# A nanobody against the GTP-binding protein Era

The target is the GTP-binding protein Era from a Paracoccaceae bacterium, possibly a single domain of it.

Target sequence: MQDKSDVRITAEIWIAAYRASLERQGIPIYINKAGDKSAGAILVKVSTTGGHASLYHRVPNMNGQRFWTIFDTNAQEVINETINKQCSFDPDLWVLEIEDPKGRHLLDEFNF

Starting nanobody, numbered sequentially along the chain: EVQLVESGGGLVQAGGSLRLSCVASGITLSTLILAWYRQPPGNERDWVATIFDALTDYADSVKGRFTVSRDNAKNTLYLQMNSLEPEDTATYYCWDYFNNIWGQGTLVTVSS

Folding the sequences together gives this model.
């Protein structure tokens, strides 16, 4: 049985499932900017204590599988400016924000 | 052990209807992104429909004719197929996004 090459998940369905998973763990998550429901790319900002955040985006590996990796880790203000620049280039972009002191994000479970 | 088992396939005349079932064991369907795929004889596997919670999406070729749904109490995913055409002939598979698990498939043959 062939694996995954034709997987079709809209951004809206993916985000709904991701939010539900975080909420079950008691991890607050917000949609800071809604994007295109069908195909919008997704940025995930993970805010920790101390005024810092990590920004995640999804990239293809050498095998063509997409997975989440850190775009940048910096002070909140720097991450926010990076997000604003990305949104100016791509108005269809979704921006999600997680608030967790331990930096939990569960993105490892959502690569596939 | 997580398993998905499809049933409900068979021979049907064009214009007819079938309802496919996919029963899950070892996992609770209500928390999953689930999809139906089909593989016509001698061809590649094609996406049919995706569901999470109340959100659904369909391939253009089946919109208006097929409806995906689920019954959480029975831990079962359904595909209602109406107005069947010979081109719908395929083995139909259910798929679990998070665990990347496929069922064994159920054959649907639509005669003209």
């Amino acid at each position: 049985m062939q694996d995954k090459s034709d997987v079709r998940i809209t951004a809206e369905i993916w985000i709904a499932a991701y939010r539900a998973s975080l909420e079950r763990q008691g991890i607050p998550i917000y949609i800071n900017k809604a994007g295109d429901k069908s195909a919008g790319a997704i940025l995930v900002k993970v805010s920790t204590t101390g005024g810092h955040a990590s920004l995640y985006h999804r990239v293809p590996n050498m095998n063509g599988q997409r997975f989440w990796t850190i775009f940048d880790t910096n002070a909140q203000e720097v991450i926010n400016e990076t997000i604003n620049k990305q949104c100016s280039f791509d108005p269809d972009l979704w921006v999600l924000e997680i608030e967790d002191p331990k930096g939990r994000h569960l993105l490892d479970e959502f690569n596939f | 052990e997580v398993q998905l088992v499809e049933s409900g396939g068979g021979l049907v005349q064009a214009g007819g209807s079938l309802r496919l079932s996919c029963v899950a064991s070892g996992i609770t369907l209500s928390t999953l992104i689930l999809a139906w795929y089909r593989q016509p004889p001698g061809n590649e596997r094609d996406w049919v429909a995706t569901i999470f919670d109340a959100l659904t999406d369909y391939a253009d070729s089946v919109k208006g004719r097929f409806t995906v749904s689920r019954d959480n109490a029975k831990n079962t995913l359904y595909l209602q197929m109406n107005s069947l055409e010979p081109e719908d002939t395929a083995t139909y598979y259910c798929w679990d996004y998070f665990n990347n698990i496929w069922g064994q498939g159920t054959l649907v043959t639509v005669s003209s």

All structures and binding effects here are model predictions, and experiments might show something different.

## The helix face and the C-terminal phenylalanines

Round 1 makes the binder replacements F52E and W95I, which are predicted to diminish binding sharply against the starting design, our first reference. F52 in CDR2 lies on the target's helical A16 and A17, and W95 in CDR3 on target V7. The variant has no reliable pose, but a carboxylate plausibly suits an alanine patch poorly.

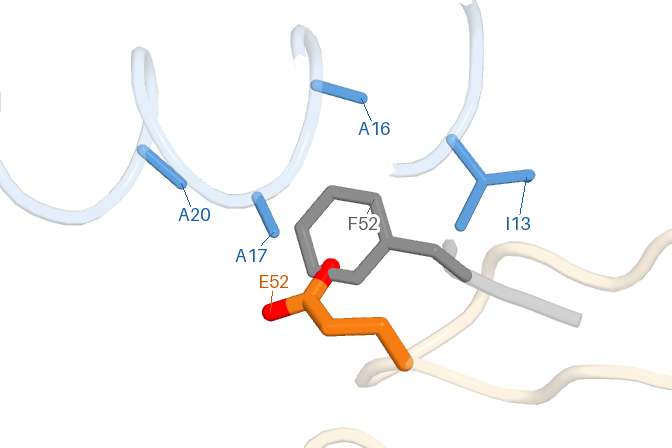
F52E is shown by target I13, A16, A17 and A20, with the old side chain gray, the new one orange and target residues blue. These views use one predicted model apiece and draw its polar contacts as dashes; the text follows the consensus of the predictions, so the two can differ.

Round 2, with T31D, D57S and Y97I, is expected to hurt binding. In CDR1, D31 gains a salt bridge to target R24, but in CDR2, S57 only grazes target T10, where the aspartate packed. In CDR3, I97 loses the tyrosine's contact with target I9 and its hydrogen bond to the target F112 backbone. These losses may outweigh the new charge pair.

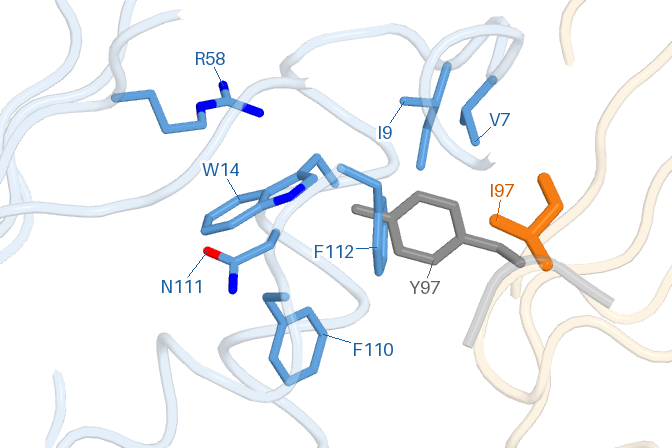
Y97I is shown with target V7, I9 and F112 among its neighbors.

Round 3 brings T31I, F98I and N100K, and this design is predicted to bind more tightly. I31 still rests on target R24, while I98 in CDR3 touches both target F110 and F112, where the phenylalanine reached only F110. K100 merely brushes the target's C-terminus. Binder I33 trades target I13 for F112, while Y97's hydrogen bond and W95's contact disappear. Fuller packing around target F112 may explain the gain, though no replacement is isolated. All three carry forward into the new reference.

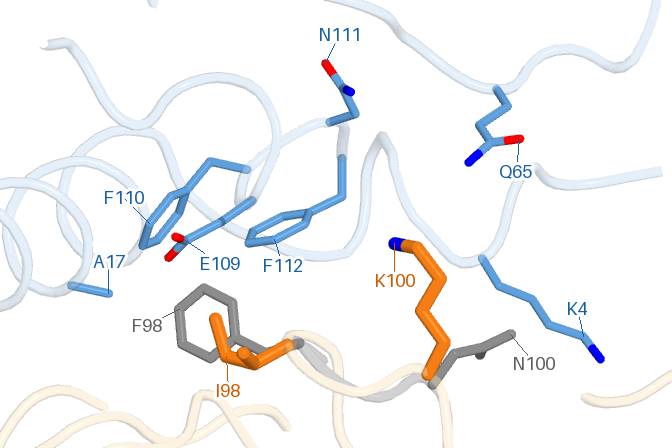
F98I and N100K are shown near target E109, F110, N111 and F112.

In round 4, F52S, Y97D and I98T are predicted to be very damaging. The original side chains cover target A16, A17, A20, I9, F110 and F112, all nonpolar. No dependable pose emerges, and smaller polar groups probably cannot cover that surface.

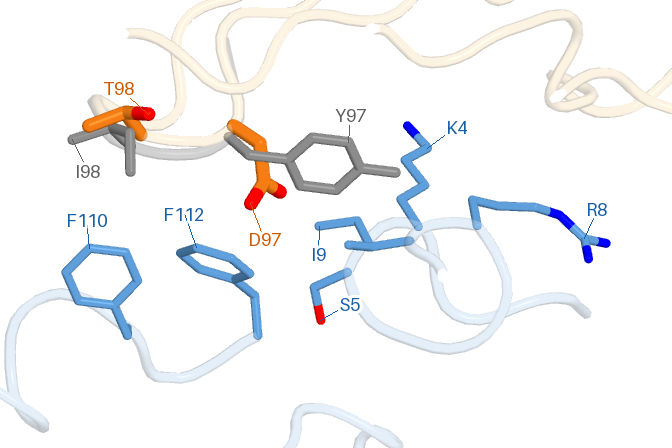
Y97D and I98T, laid onto the earlier design's pose, are shown near target I9, F110 and F112.

The round 5 design, with T50N, F52V and Y97L, is expected to be a much weaker binder. In the reference, T50 in CDR2 hydrogen-bonds to the target R8 backbone and touches target I13. The variant cannot be placed with confidence, although positions 52 and 97 stay hydrophobic, so shape may matter as well as greasiness.

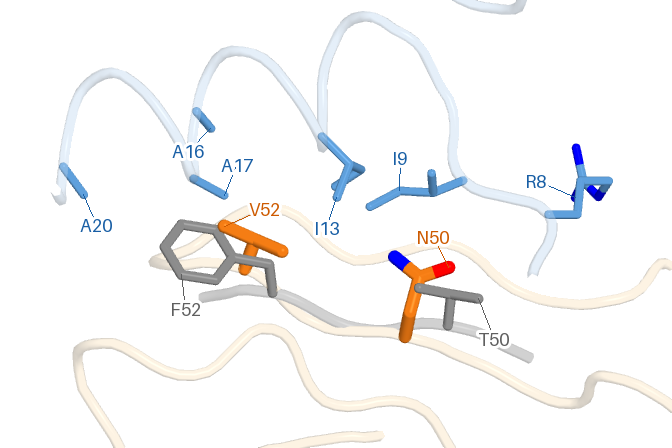
F52V and T50N are shown beside target R8, I13, A16, A17 and A20.

Round 6 pairs I33L with Y97F and is predicted to boost binding. L33 in CDR1 keeps target A17 and F112 but lets go of I9, while F97 holds target I9 and F112 as the tyrosine did. The contacts do not explain the gain, though shedding a hydroxyl may suit these nonpolar neighbors. Both replacements join the reference.

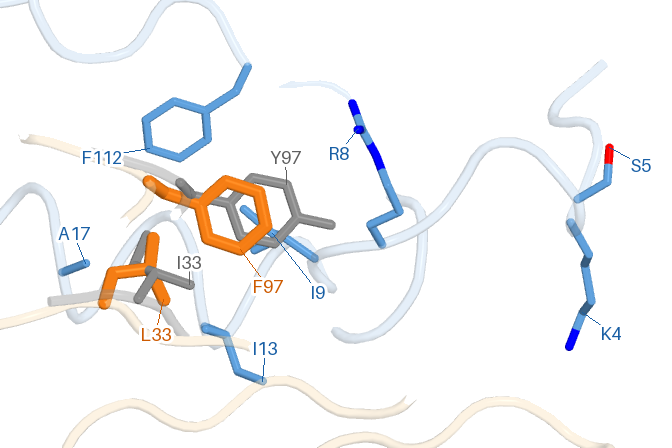
Y97F and I33L are shown around target I9, A17 and F112.

## CDR2 along the first helix and the loop before it

Round 7 tries F52L, L55T and D57E, which are expected to hurt binding badly. In the reference these CDR2 positions span the target's alanine patch, E12 and I13, and T10, respectively. With no trustworthy pose, I can only suspect that shrinking two hydrophobic side chains loosens the loop's grip.

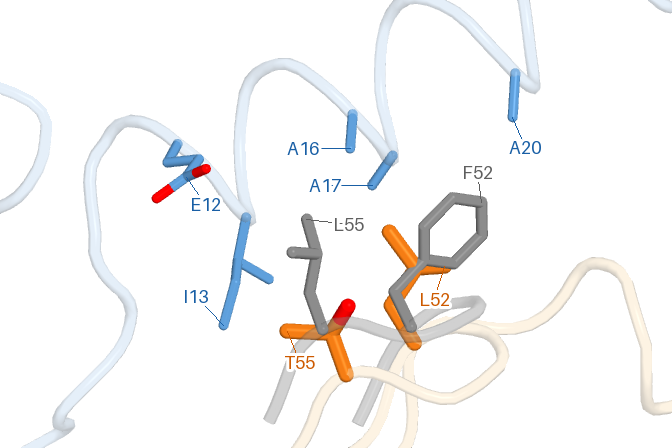
F52L and L55T are shown along target E12, I13, A16, A17 and A20.

With T50F and F52Y, round 8 is predicted to bind far more weakly. Again the pose is uncertain. Phenylalanine cannot make threonine's side-chain hydrogen bond and may crowd the target R8 backbone, while tyrosine adds a polar tip near the target's alanines.

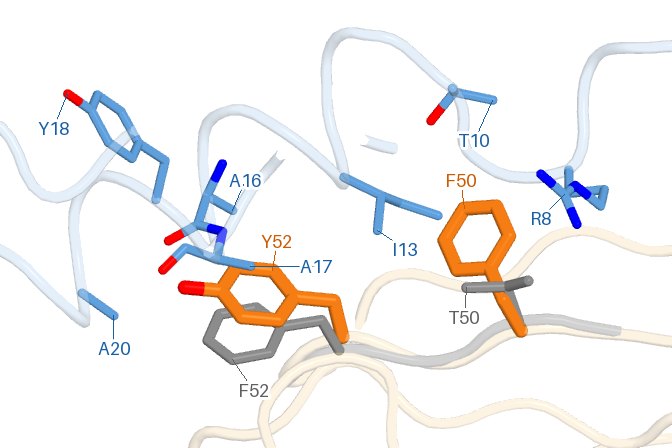
F52Y and T50F, laid onto the earlier design's pose, are shown near target R8, I13, A16, A17 and A20.

Round 9, T50I with I98L, is predicted to diminish binding. I50 packs against target I9 and I13 but gives up the hydrogen bond to the target R8 backbone. L98 keeps both target phenylalanines, so the lost hydroxyl is the more visible suspect, though leucine may also fit less well.

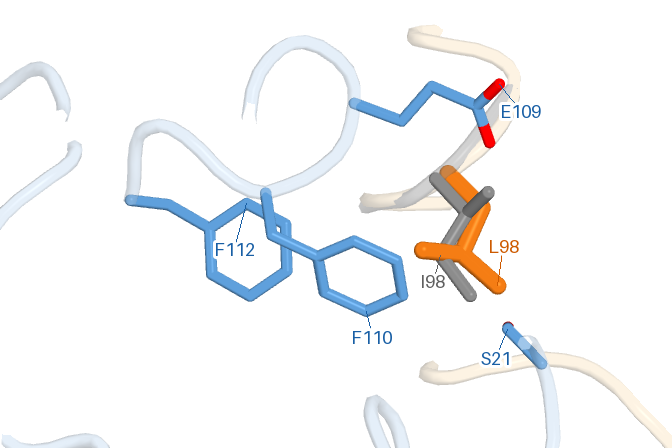
I98L is shown with target S21, E109, F110 and F112.

D57S and F97I, in round 10, are expected to give a far weaker binder. As in round 2, S57 barely reaches target T10, and I97 touches target V7 and F112 but misses I9. Both rounds change the two positions together, so the blame cannot be divided.

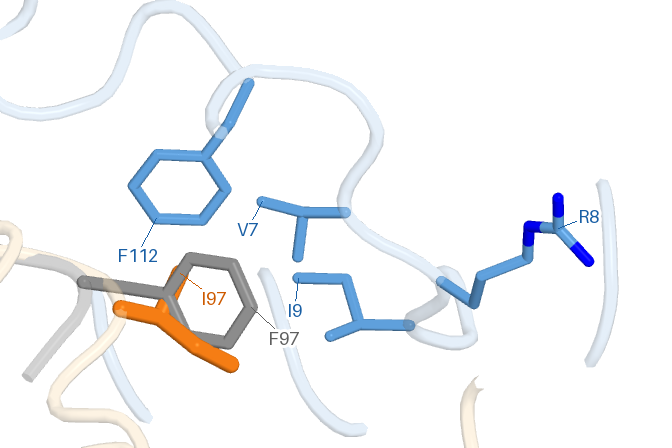
F97I is shown with target V7, R8, I9 and F112.

Round 11 combines F52L and F97R, and is predicted to be severely damaging. No convincing pose results. Both aromatic rings are gone, and arginine would bring a charge between the nonpolar target residues I9 and F112.

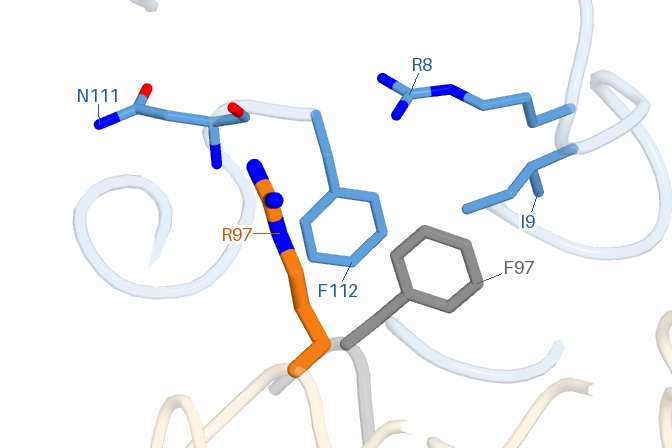
F97R, laid onto the earlier design's pose, is shown with target R8, I9, N111 and F112.

In round 12, F52M and D57S are predicted to diminish binding greatly. M52 retains target A16 and A17 but not A20. S57 leaves target T10 and hydrogen-bonds to the target V7 backbone, and framework residue W47 also picks up V7. These additions apparently fail to make up for what the ring and the aspartate supplied.

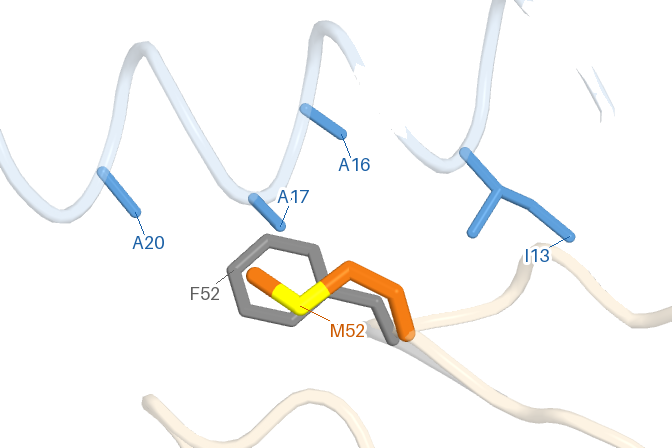
F52M is shown against target I13, A16, A17 and A20.

Round 13 introduces L55Y, T56A and F97L, which are expected to hurt binding considerably. Y55 keeps target E12 and I13 and adds A16, while binder position 56 only skims target I13 before and after. L97 swaps target I9 for V7, just as isoleucine did. Although binder L33 picks up I9, losing the ring at 97 seems the likeliest cost.

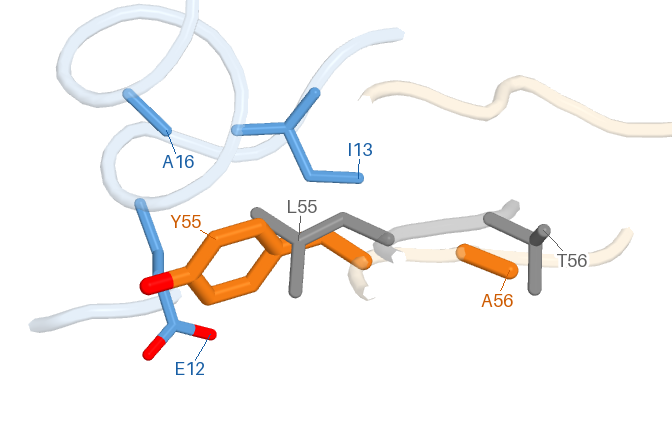
L55Y and T56A are shown beside target E12, I13 and A16.

The round 14 variant, I31L, L33G and F52L, is predicted to bind much more weakly. It has no settled pose. Glycine removes the side chain that bridges target A17 and F112, which could leave a cavity while position 52 also shrinks.

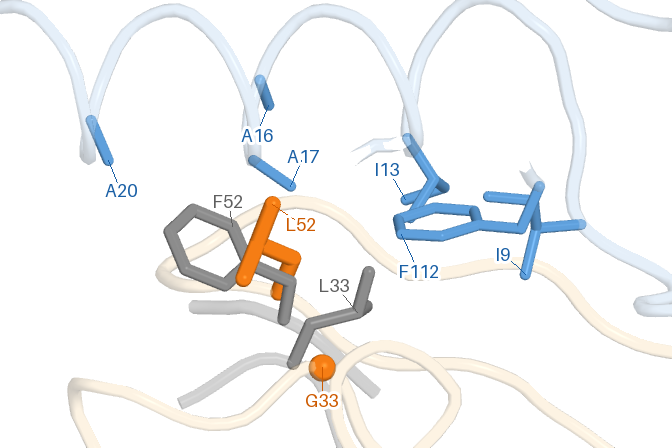
F52L and L33G are shown near target A16, A17, A20 and F112.

Round 15 makes I31L, L55K and D57G, and is expected to yield a much weaker binder. L31 still lies on target R24, and K55 keeps target E12 and I13 while forming a salt bridge to E12. G57, however, has no lasting contact and may make CDR2 floppier. Once more, a new charge pair does not rescue a design that loosens its hold on target T10.

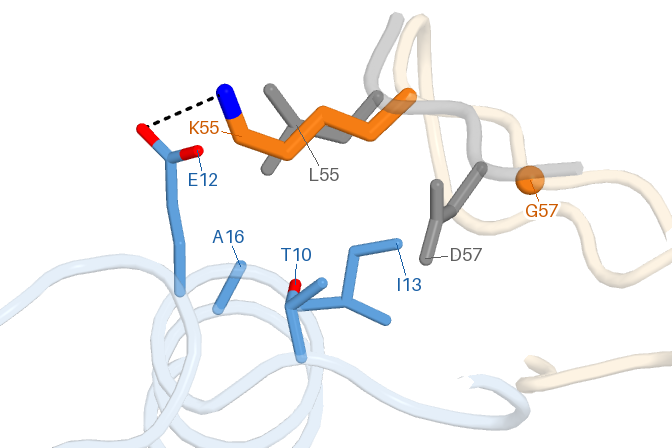
L55K and D57G are shown with target T10, E12, I13 and A16.

## CDR3 between the target's two ends

Round 16, with F52L, D57E and F97Y, is predicted to be highly damaging. E57 keeps target T10, and Y97 adds target V7 and R8, hydrogen-bonding to the R8 backbone. But the pose shifts: L52 misses target A20, binder L55 leaves target E12 and I13, and binder T50 loses its hydrogen bond. CDR2 seems to surrender more than CDR3 gains.

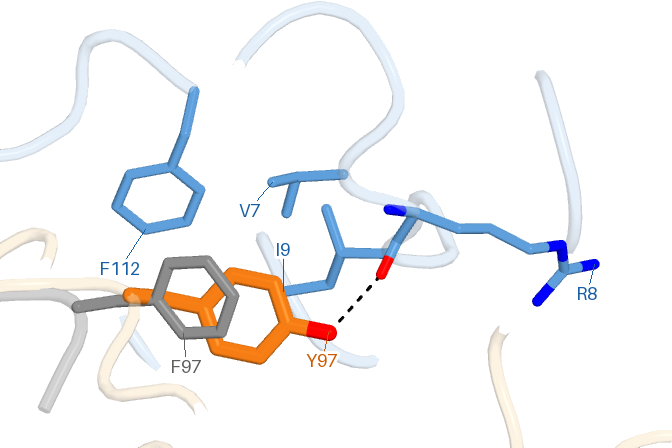
F97Y is shown among target V7, R8, I9 and F112.

L55Y and F97Y, in round 17, are predicted to be tolerated, with binding about unchanged, so the reference stays. Y55 adds target A16, and binder I31 gains target A20 and S21. Y97 keeps target I9 and F112 and bonds to the target R8 backbone while binder T50 lets go, perhaps an even trade. This suggests that Y55 is not the main problem in round 13, nor Y97 in round 16.

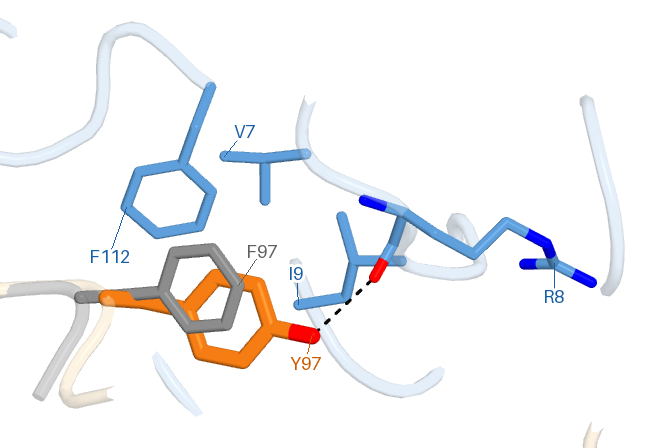
F97Y is shown next to target V7, R8, I9 and F112.

Round 18 uses L55S and I98V, which are predicted to diminish binding steeply. S55 keeps target I13 but loses E12, and V98 keeps target F110 but loses F112. Both side chains are probably too short to span their two partners.

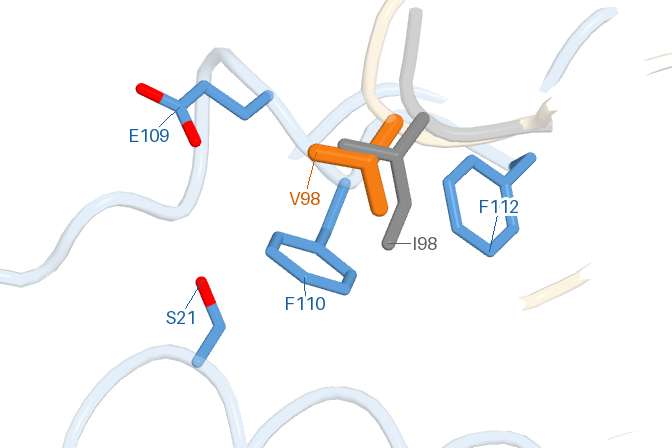
I98V is shown with target S21, E109, F110 and F112.

In round 19, L55V, T56I and F97W are expected to hurt binding heavily. V55 loses target E12, I56 only skims target I13, and W97 keeps target I9 and F112 while adding V7. The short valine or the bulky indole could be responsible, and the contacts do not settle which.

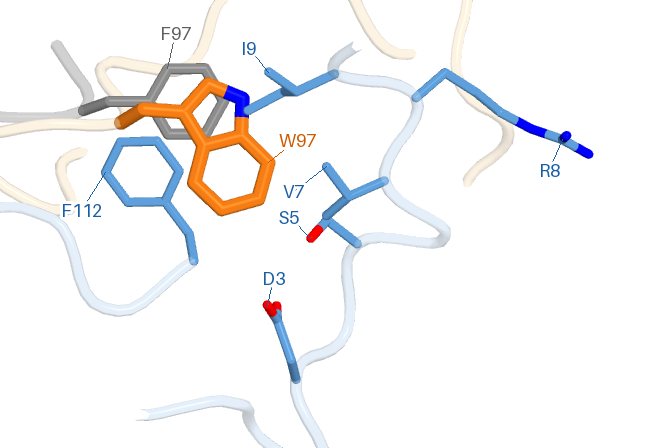
F97W is shown with target V7, R8, I9 and F112 among its neighbors.

## What the target wants

The best design overall comes from round 6 and carries T31I, I33L, Y97F, F98I and N100K. It has a confidently modelled interface and is predicted to bind far more tightly than the start.

Final sequence: EVQLVESGGGLVQAGGSLRLSCVASGITLSILLLAWYRQPPGNERDWVATIFDALTDYADSVKGRFTVSRDNAKNTLYLQMNSLEPEDTATYYCWDFINKIWGQGTLVTVSS

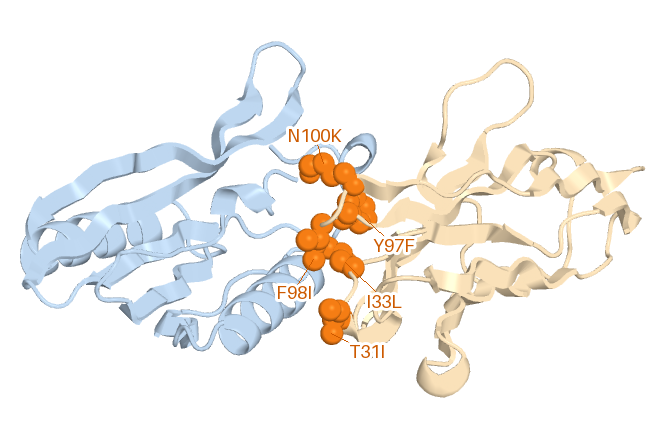
The whole final complex is shown with the target pale blue, the binder pale orange and the side chains that differ from the start as orange spheres.

The predictions favor close hydrophobic packing on the target's first helix and C-terminus, though every round changes several positions, so individual preferences are inferences. Binder F52 covers target A16, A17 and A20, and every design that replaces it fares far worse. Position 97 suits phenylalanine or tyrosine against target I9 and F112. Binder L33 bridges target A17 and F112, I98 spans target F110 and F112, and I31 rests on target R24. Position 55 suits leucine or tyrosine, long enough to reach both target E12 and I13.

At the target's N-terminal loop, the predictions favor keeping binder Y37, W47 and T50 hydrogen-bonded to R8, and binder D57 against T10. They argue against shortening the hydrophobic side chains, putting charge on the nonpolar patches, or giving up packing elsewhere in exchange for a salt bridge to target R24 or E12.